# Side-chain requirements of a minibinder against a bacterial NUDIX hydrolase

A tyrosine in a surface loop marks this site on a bacterial NUDIX hydrolase, which also includes a cluster of acidic side chains and several small nonpolar patches. The starting binder was a 73-residue protein of three helices and a short tail. All structures and binding outcomes described here came from computation, and none was measured in the laboratory.

Target sequence: MKLFKQDAKKKWLKSLPSRVSSAAMILENEVGQILIVKANYKPHWTLPGGVVDPGETPKEAAIRETFEEVGVRLDPRKVAFVAVINRKSDIADTYQFLFKAVLRKGALREIVLQATEIDEYALVTRAQVATKDRYYGKVIEHWAAGRTGYLEQTFGRGDA

Starting binder: MSDIEEFKEAMRALYEAKKARRSAKEKLEQSGSGRDRKRYGAAIREAEREIKAAAKTLAELVEKYDELADFLF

This is the structural model for those sequences.
């Protein structure tokens, strides 16, 4: 800190390489069903989630996105870490964080979809998530099989 | 403009519009004056128009290039 003025330190840190991080939430009810949403711009169902903003943790982002997209408020003390995925491709490397919380039975009455982006929601089994959510389904299967919380996933290039 | 540049711009526009909507909603919730509430309500509607436009572009590009679905955060 004495080596840099505060503004210069902040500028230098922002010039370093970084990765986009996203965070999502497994909302699971008492019978093991998971809440998924269909965004109007995505070709698949997925968990509530989105980009981690500056100044928030991945857990805070997952909680915020859950409220914004489906109107469910969560107690941070009852949110558990599930996994982090390092997704690699030729055009981007990203970190994706996955958390879990209980979807209480009464919470369905509180669902208010962000209608500009979210067309509908569904409650599905863990097996169905893998079929419907091409983005997180494999991570959910991996975690459910008792594997570690860190995964690497590589995608192909968009060109030859 | 190339399709990949259009995709990048639509992703950025979506992200920024969602942030603008969130900020305007928070300010609306905190505001007490009718003038401020009208201003923030208008900002929300503008952000929602931008979200709809970006979402439409993204949906069209992903239909054309399936691999882009992997980058919809």
């Amino acid at each position: 800190m004495k080596l840099f003025k505060q503004d210069a330190k902040k500028k230098w840190l922002k010039s370093l390489p970084s990765r986009v991080s996203s965070a999502a939430m497994i909302l699971e009810n008492e019978v093991g069903q998971i809440l998924i949403v269909k965004a109007n711009y995505k070709p698949h169902w997925t968990l509530p989630g989105g980009v981690v903003d500056p100044g928030e943790t991945p857990k805070e982002a997952a909680i915020r996105e859950t409220f914004e997209e489906v109107g469910v408020r969560l107690d941070p003390r009852k949110v558990a870490f599930v996994a982090v995925i390092n997704r690699k491709s030729d055009i981007a490397d990203t970190y994706q964080f996955l958390f879990k919380a209980v979807l209480r039975k009464g919470a369905l009455r509180e669902i208010v979809l962000q209608a500009t982006e979210i067309d509908e929601y569904a409650l599905v089994t863990r097996a169905q998530v893998a079929t419907k959510d091409r983005y997180y389904g494999k991570v959910i299967e991996h975690w459910a099989a008792g594997r570690t919380g860190y995964l690497e996933q590589t995608f192909g290039r968009g060109d030859a | 403009m190339s399709d990949i540049e259009e995709f990048k711009e639509a992703m950025r526009a979506l992200y920024e519009a969602k942030k603008a909507r969130r900020s305007a909603k928070e300010k609306l919730e905190q505001s007490g004056s009718g003038r401020d509430r009208k201003r923030y309500g208008a900002a929300i509607r503008e952000a929602e128009r931008e979200i709809k436009a970006a979402a439409k572009t993204l949906a069209e590009l992903v239909e054309k290039y399936d691999e882009l679905a992997d980058f919809l955060f």

Helix 1 of the binder faced the target's Asp53, Glu68 and Glu117, and helix 2 lay against target Thr116 and the loop tyrosine, Tyr41. Helix 3 and the tail reached target Lys42, Pro43 and Ile91. Each variant introduced substitutions into the current lead, the best binder design to that point, and was compared with it.

## Variant 1

The first variant combined Ala55→Glu, Glu67→Arg and Ala69→Leu. Ala55 had rested on target Tyr41 and Ala69 on target Pro43, while Glu67 had no stable partner. The modelled interface deteriorated. Glu55 hydrogen-bonded to target Asn40 but approached target Glu117, suggesting charge repulsion. Leu69 kept the proline contact, although binder Val62 lost it.

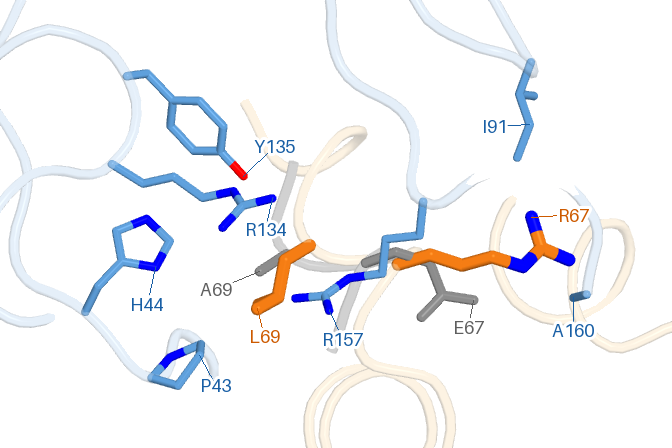
Ala69→Leu and Glu67→Arg near target Pro43, Ile91, Tyr135 and Arg157, with old side chains gray, new ones orange and target residues blue. Throughout, dashed lines are the polar contacts of just the one model drawn; some don't hold up in repeat predictions, and the text doesn't count them.

## Variant 2

Lys18→Arg changed a residue salt-bridged to target Glu117, and Ala55→Gly removed a methyl group from against target Tyr41. The modelled interface improved, making this the current lead. Arg18 kept the bridge and added a hydrogen bond to that tyrosine, which Gly55 only grazed. Arginine's broader array of hydrogen-bond donors may have helped, though neither substitution was tested alone.

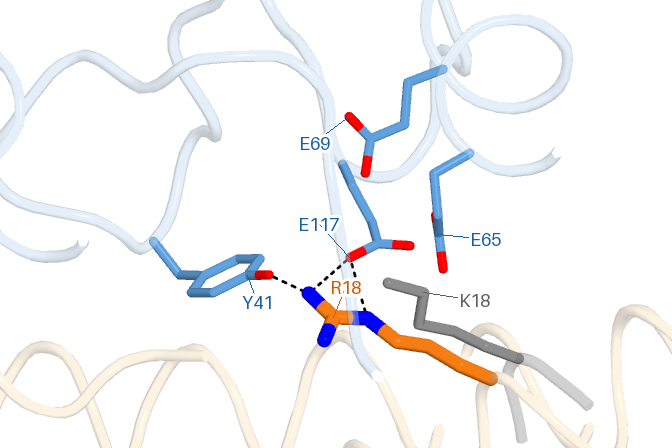
Lys18→Arg beside target Tyr41, Glu65, Glu69 and Glu117.

## Variant 3

Leu14→Tyr and Arg18→Tyr replaced residues touching target Tyr41, the arginine also pairing with target Glu117. The modelled interface deteriorated sharply, and the binder could not be placed reliably. Lost charge and added bulk were both plausible causes.

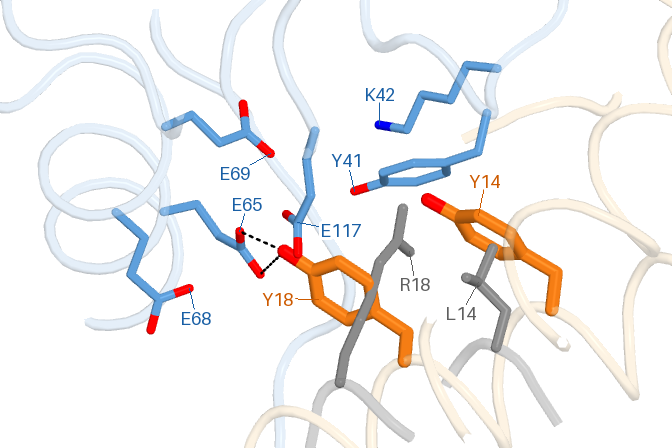
Arg18→Tyr and Leu14→Tyr near target Tyr41, Glu65, Glu68 and Glu117.

## Variant 4

Next came Arg21→Leu, Glu48→Asp and Glu67→Pro. On the target, Arg21 had engaged Gln114 and Glu117, Glu48 had hydrogen-bonded to Thr116, and Glu67 had brushed Arg134. Together they caused the modelled interface to deteriorate. Asp48 preserved its hydrogen bond, whereas Leu21 lost the arginine's polar contacts. That loss, or a proline within helix 3, probably contributed.

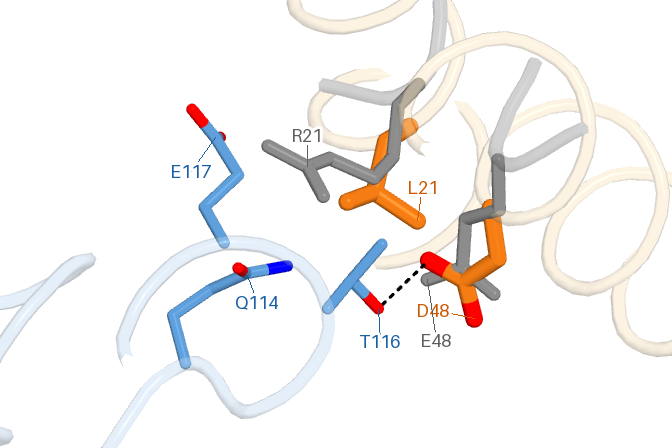
Glu48→Asp and Arg21→Leu beside target Gln114, Thr116 and Glu117.

## Variant 5

Leu14→His, Leu58→Ile and Asp66→Pro were made together. Leu14 had lain against target Tyr41, Leu58 had no persistent contact, and Asp66 had paired with target Arg134. The modelled interface improved, and all three were carried forward. His14 and Ile58 both met the tyrosine, while Pro66 gave up the salt bridge. Binder Arg18 gained bridges to target Glu65 and Glu68, so the benefit may have come partly from better seating against the acidic cluster.

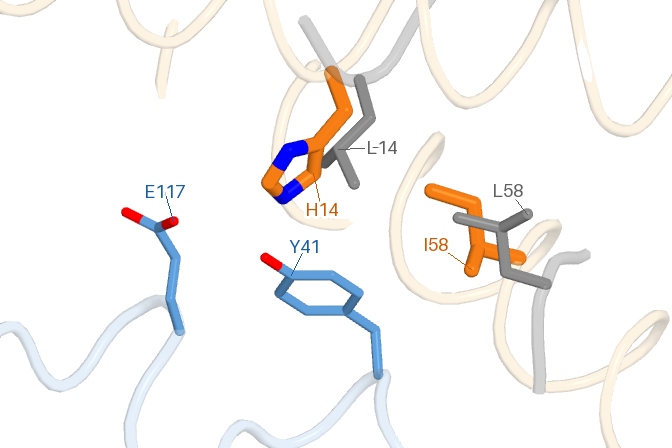
Leu14→His and Leu58→Ile with target Tyr41 and Glu117.

## Variant 6

This variant carried Arg22→Thr, Phe71→Ile and Leu72→Phe. Arg22 had bridged target Asp53 and Glu68, Phe71 had covered target Ser89 and Ile91, and Leu72 had touched target Lys42. The modelled interface deteriorated. Ile71 and Phe72 both found packing partners, but Thr22 offered only a hydrogen bond to target Glu68, probably a poor exchange for charge pairing.

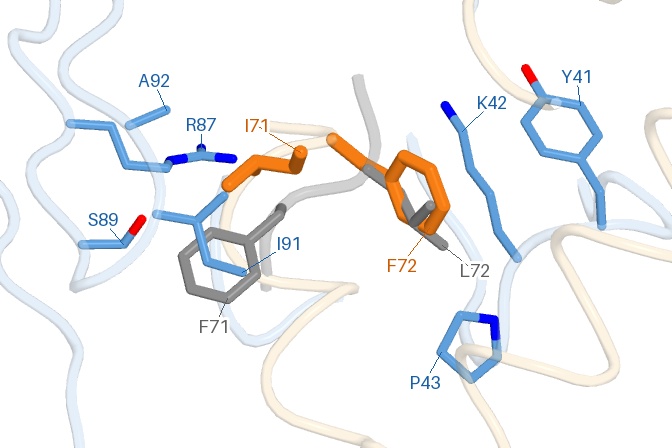
Leu72→Phe and Phe71→Ile near target Tyr41, Lys42, Pro43, Ile91 and Ala92.

## Variant 7

Arg21→Pro and Arg22→Asp replaced partners of target Glu117, Asp53 and Glu68, while Leu72→Tyr altered the contact with target Lys42. A large deterioration of the modelled interface followed. Tyr72 packed more widely, but Pro21 lost contact and Asp22 faced the like charge of target Glu68. Repulsion and a proline-disturbed helix probably outweighed any gain at the tail.

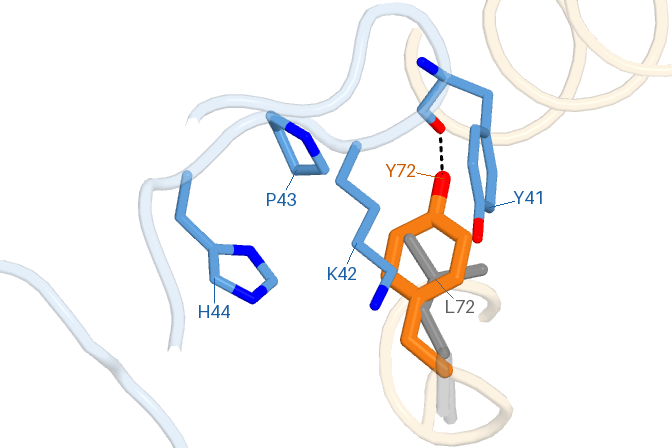
Leu72→Tyr beside target Tyr41, Lys42, Pro43 and His44.

## Variant 8

Ile4→Arg, at a position without lasting contact, accompanied Arg22→Ala and Leu72→Asn. Arg22 had paired with target Asp53 and Glu68, and Leu72 had leaned on target Lys42. The modelled interface deteriorated severely, leaving no trustworthy arrangement to inspect. Removing both salt bridges and nonpolar packing may have been responsible.

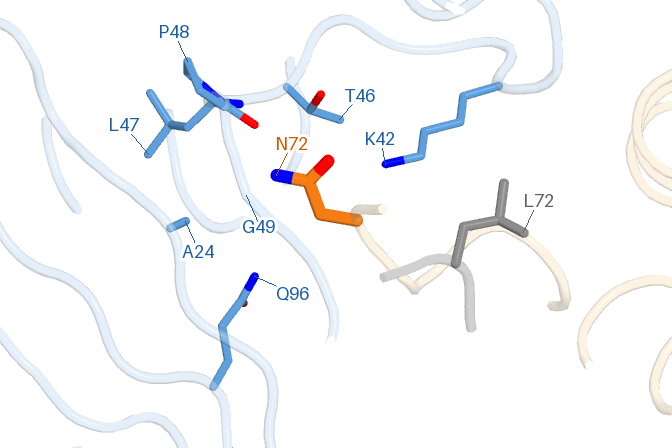
Leu72→Asn, laid onto the earlier design's pose, near target Lys42, Thr46 and Gln96.

## Variant 9

The substitutions were Lys19→Glu, Arg22→His and Glu48→Val. Lys19 had grazed target Asp53, Arg22 had bridged that residue and target Glu68, and Glu48 had hydrogen-bonded to target Thr116. The modelled interface deteriorated markedly. Glu19 brought negative charge beside the aspartate, His22 made only a hydrogen bond to the glutamate, and Val48 scarcely reached the threonine. Helix 1 apparently needed its positive charge.

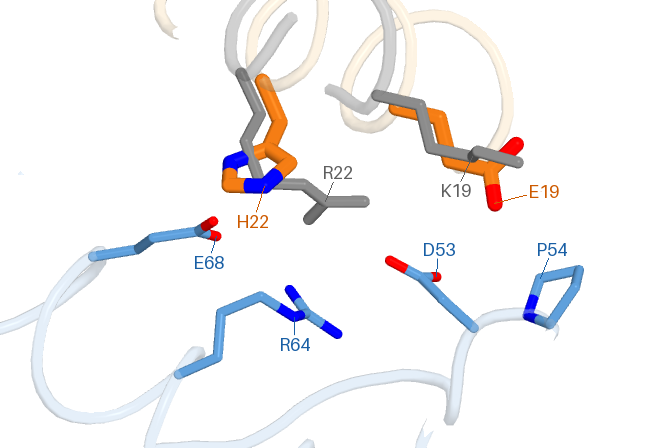
Arg22→His and Lys19→Glu near target Asp53, Pro54, Arg64 and Glu68.

## Variant 10

Arg18→His, Arg21→Gln and Phe71→Gln were combined. On the target, Arg18 had bridged Glu65, Glu68, Glu69 and Glu117, Arg21 had engaged Gln114 and Glu117, and Phe71 had covered Ser89 and Ile91. The deterioration in the modelled interface was large. His18 hydrogen-bonded to target Glu117 and Gln71 to target Ser89, while Gln21 disengaged. Neutral hydrogen bonds seemed unable to replace the salt-bridge network.

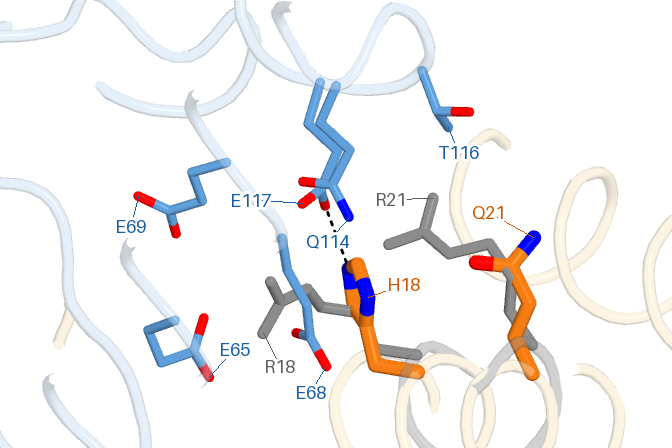
Arg18→His and Arg21→Gln near target Glu65, Glu68, Glu69, Gln114 and Glu117.

## Variant 11

In helix 2, Ile51→Val shortened a side chain lying on target Thr116 and Glu117, and Ala59→Val enlarged one against target Tyr41. The modelled interface deteriorated greatly. Both valines kept the same partners, so the contacts did not explain the result. Valine's low helix propensity was one possible cause.

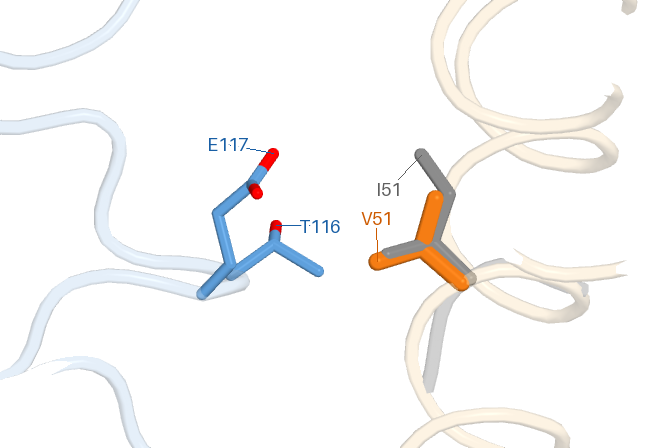
Ile51→Val beside target Thr116 and Glu117.

## Variant 12

Tyr15→Gln, Arg18→Tyr and Leu68→Ile followed. Tyr15 had packed against target Val51 and hydrogen-bonded to target Asp53, Arg18 had engaged the glutamate cluster, and Leu68 had skimmed target Ile91. The modelled interface deteriorated drastically, and no dependable placement emerged. The same had happened in variant 3, casting suspicion on the shared Arg18→Tyr without isolating it.

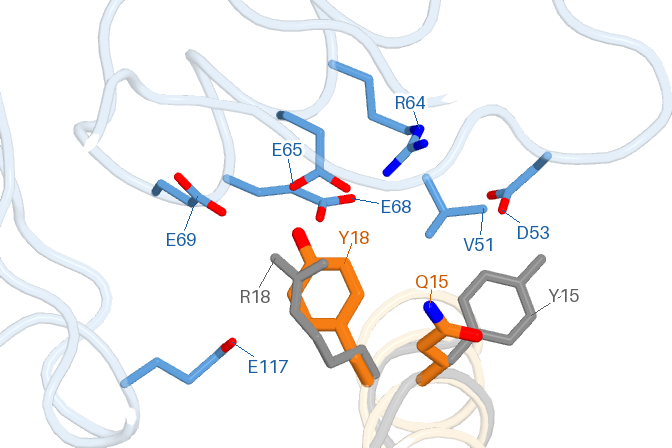
Arg18→Tyr and Tyr15→Gln, laid onto the earlier design's pose, near target Val51, Asp53, Glu68 and Glu117.

## Variant 13

Arg21→Glu reversed a charge beside target Gln114 and Glu117, and Glu48→Asp shortened a hydrogen-bond partner of target Thr116. With this pair the modelled interface deteriorated. Glu21 hydrogen-bonded to the glutamine but could not keep the salt bridge, and Asp48 retained only packing. As in variant 4, the lost arginine was a likely cause, although both variants also contained Asp48.

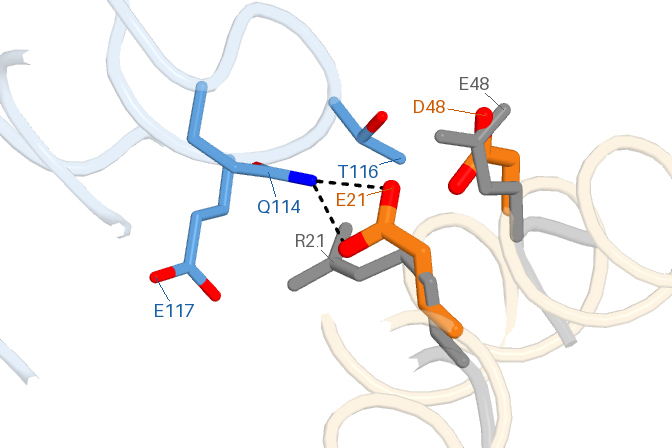
Arg21→Glu and Glu48→Asp beside target Gln114, Thr116 and Glu117.

## Variant 14

Arg18→Asn, Glu48→Arg and Leu72→Met changed residues contacting the target's glutamate cluster, Thr116 and Lys42, respectively. The modelled interface deteriorated. Met72 added packing against target Tyr41, but Asn18 hardly reached the target, and binder Arg21 lost its salt bridge. Short, neutral asparagine was probably a poor match for the cluster.

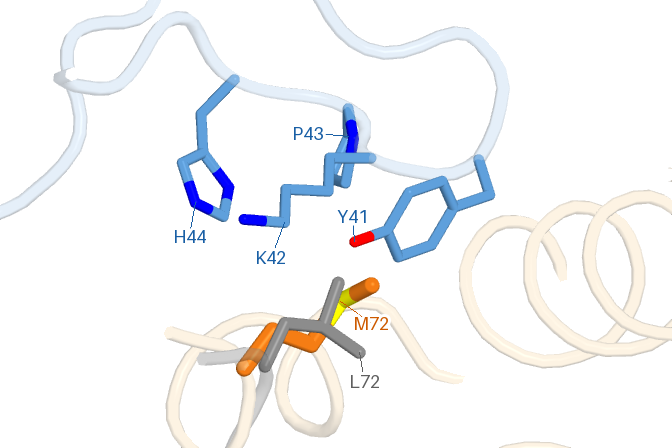
Leu72→Met near target Tyr41, Lys42, Pro43 and His44.

## Variant 15

Tyr15→Phe removed the hydroxyl from a partner of target Asp53, and Arg18→Trp replaced the residue bridging the target's glutamates. The modelled interface deteriorated steeply. Phe15 kept only target Val51, Trp18 met target Gln114 and Glu117 without charge pairing, and binder Arg21 lost its contacts. The bulky indole may have displaced this neighbour, compounding the loss of polar contacts.

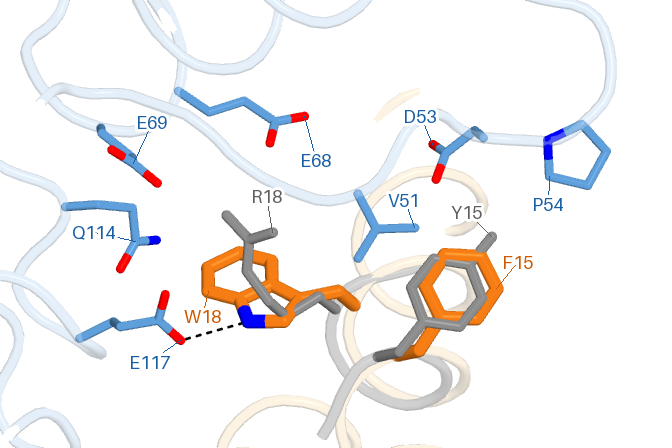
Arg18→Trp and Tyr15→Phe near target Val51, Asp53, Gln114 and Glu117.

## Variant 16

This variant joined Lys19→Arg, Phe71→Leu and Phe73→Pro. On the target, Lys19 had brushed Asp53, Phe71 had covered Ser89 and Ile91, and Phe73 had touched Val20, Ser22, Val51 and Thr94. The modelled interface improved, and the variant became the current lead. Leu71 settled on target Ile91 and Ala92, and Pro73 on target Gly50 and Val51, keeping the backbone hydrogen bond to target Lys42. Arg19 remained peripheral, while binder Asp70 gained a hydrogen bond to target Ser89. A better-fitting C-terminal region seemed likely, though no single substitution could be credited.

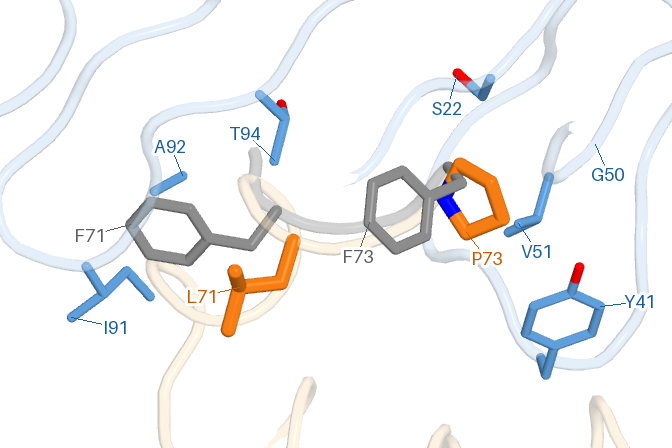
Phe73→Pro and Phe71→Leu near target Gly50, Val51, Ile91 and Ala92.

## Variant 17

Leu68→Val, Ala69→Gly and Leu72→Ala each trimmed a side chain. On the target, Leu68 had grazed Ile91, Ala69 had met Pro43 and Tyr135, and Leu72 had lain across Tyr41 and Lys42. The modelled interface deteriorated substantially. Val68 lost contact, and Gly69 and Ala72 made only backbone hydrogen bonds, suggesting that nonpolar packing mattered here.

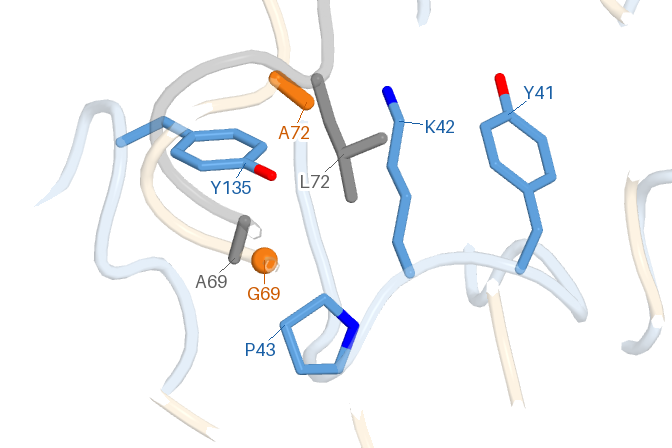
Leu72→Ala and Ala69→Gly beside target Tyr41, Lys42, Pro43 and Tyr135.

## Variant 18

Arg18→Ile came with Gly55→Ser and Pro73→Gln. The original residues had, respectively, bridged the target's glutamates, skimmed its Tyr41 and rested on its Gly50 and Val51. The modelled interface deteriorated. Ser55 packed against the tyrosine and Gln73 hydrogen-bonded to target Ser22, but these gains probably could not offset the salt bridges lost with Ile18.

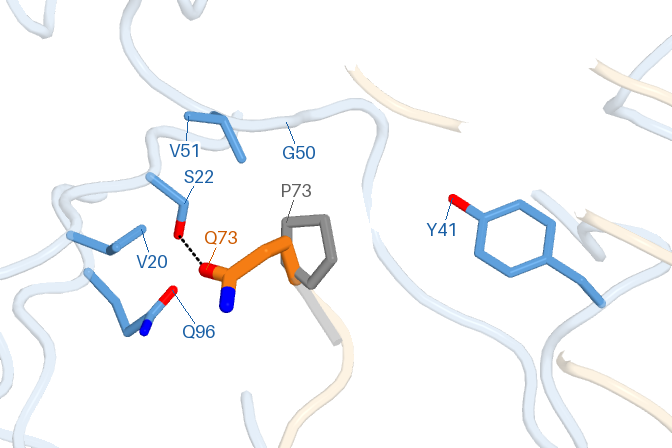
Pro73→Gln near target Val20, Ser22, Gly50 and Val51.

## Variant 19

Arg22→Ile, Lys52→Arg and Asp70→Ser were introduced together. On the target, Arg22 had bridged Asp53 and Glu68, Lys52 had touched Thr116, and Asp70 had hydrogen-bonded to Ser89 and Tyr135. The modelled interface deteriorated sharply. Ile22 merely packed against target Glu68, Arg52 kept the threonine contact, and Ser70 hydrogen-bonded only through backbone contacts. Polar losses at both positions 22 and 70 plausibly contributed.

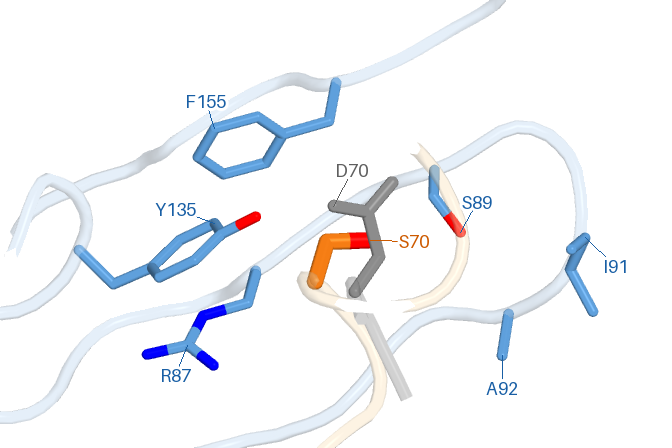
Asp70→Ser near target Arg87, Ser89, Tyr135 and Phe155.

## What the target favored

The best design was variant 16, whose modelled interface was confidently predicted and greatly improved over the start. It carried Leu14→His, Lys18→Arg, Lys19→Arg, Ala55→Gly, Leu58→Ile, Asp66→Pro, Phe71→Leu and Phe73→Pro.

Final binder: MSDIEEFKEAMRAHYEARRARRSAKEKLEQSGSGRDRKRYGAAIREAEREIKAAGKTIAELVEKYPELADLLP

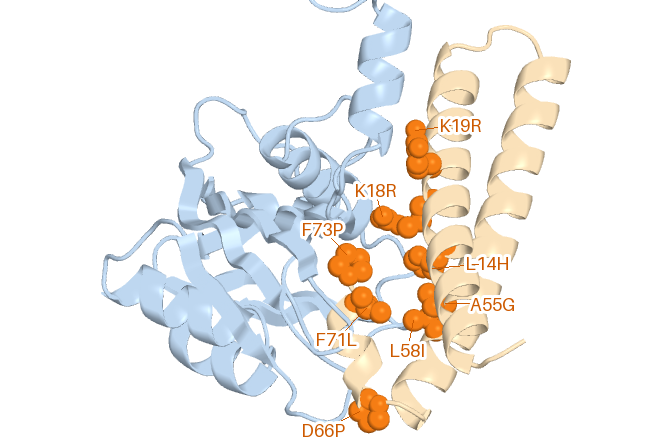
The final complex, with the target pale blue, the binder pale orange and side chains differing from the start as orange spheres.

Because substitutions always came in groups, preferences at single positions remained inferences. The predictions most consistently favored arginines on helix 1: Arg18 for target Glu65, Glu68, Glu69 and Glu117, Arg21 for target Gln114 and Glu117, and Arg22 for target Asp53 and Glu68. Every variant that removed one fared worse. Nearby, Tyr15 supplied a ring for target Val51 and a hydroxyl for target Asp53.

Elsewhere the predictions favored close packing, with His14, Ile58, Ala59 and Leu72 around target Tyr41, Ile51 against target Thr116, and Ala69 against target Pro43. At the C-terminal end, they favored Asp70 hydrogen-bonding to target Ser89 and Tyr135, and moderately sized nonpolar residues at positions 71 and 73. They disfavored neutral or acidic replacements for the helix 1 arginines, new negative charge near the target's carboxylates, paired valines at positions 51 and 59, and trimming the nonpolar side chains of helix 3 and the tail.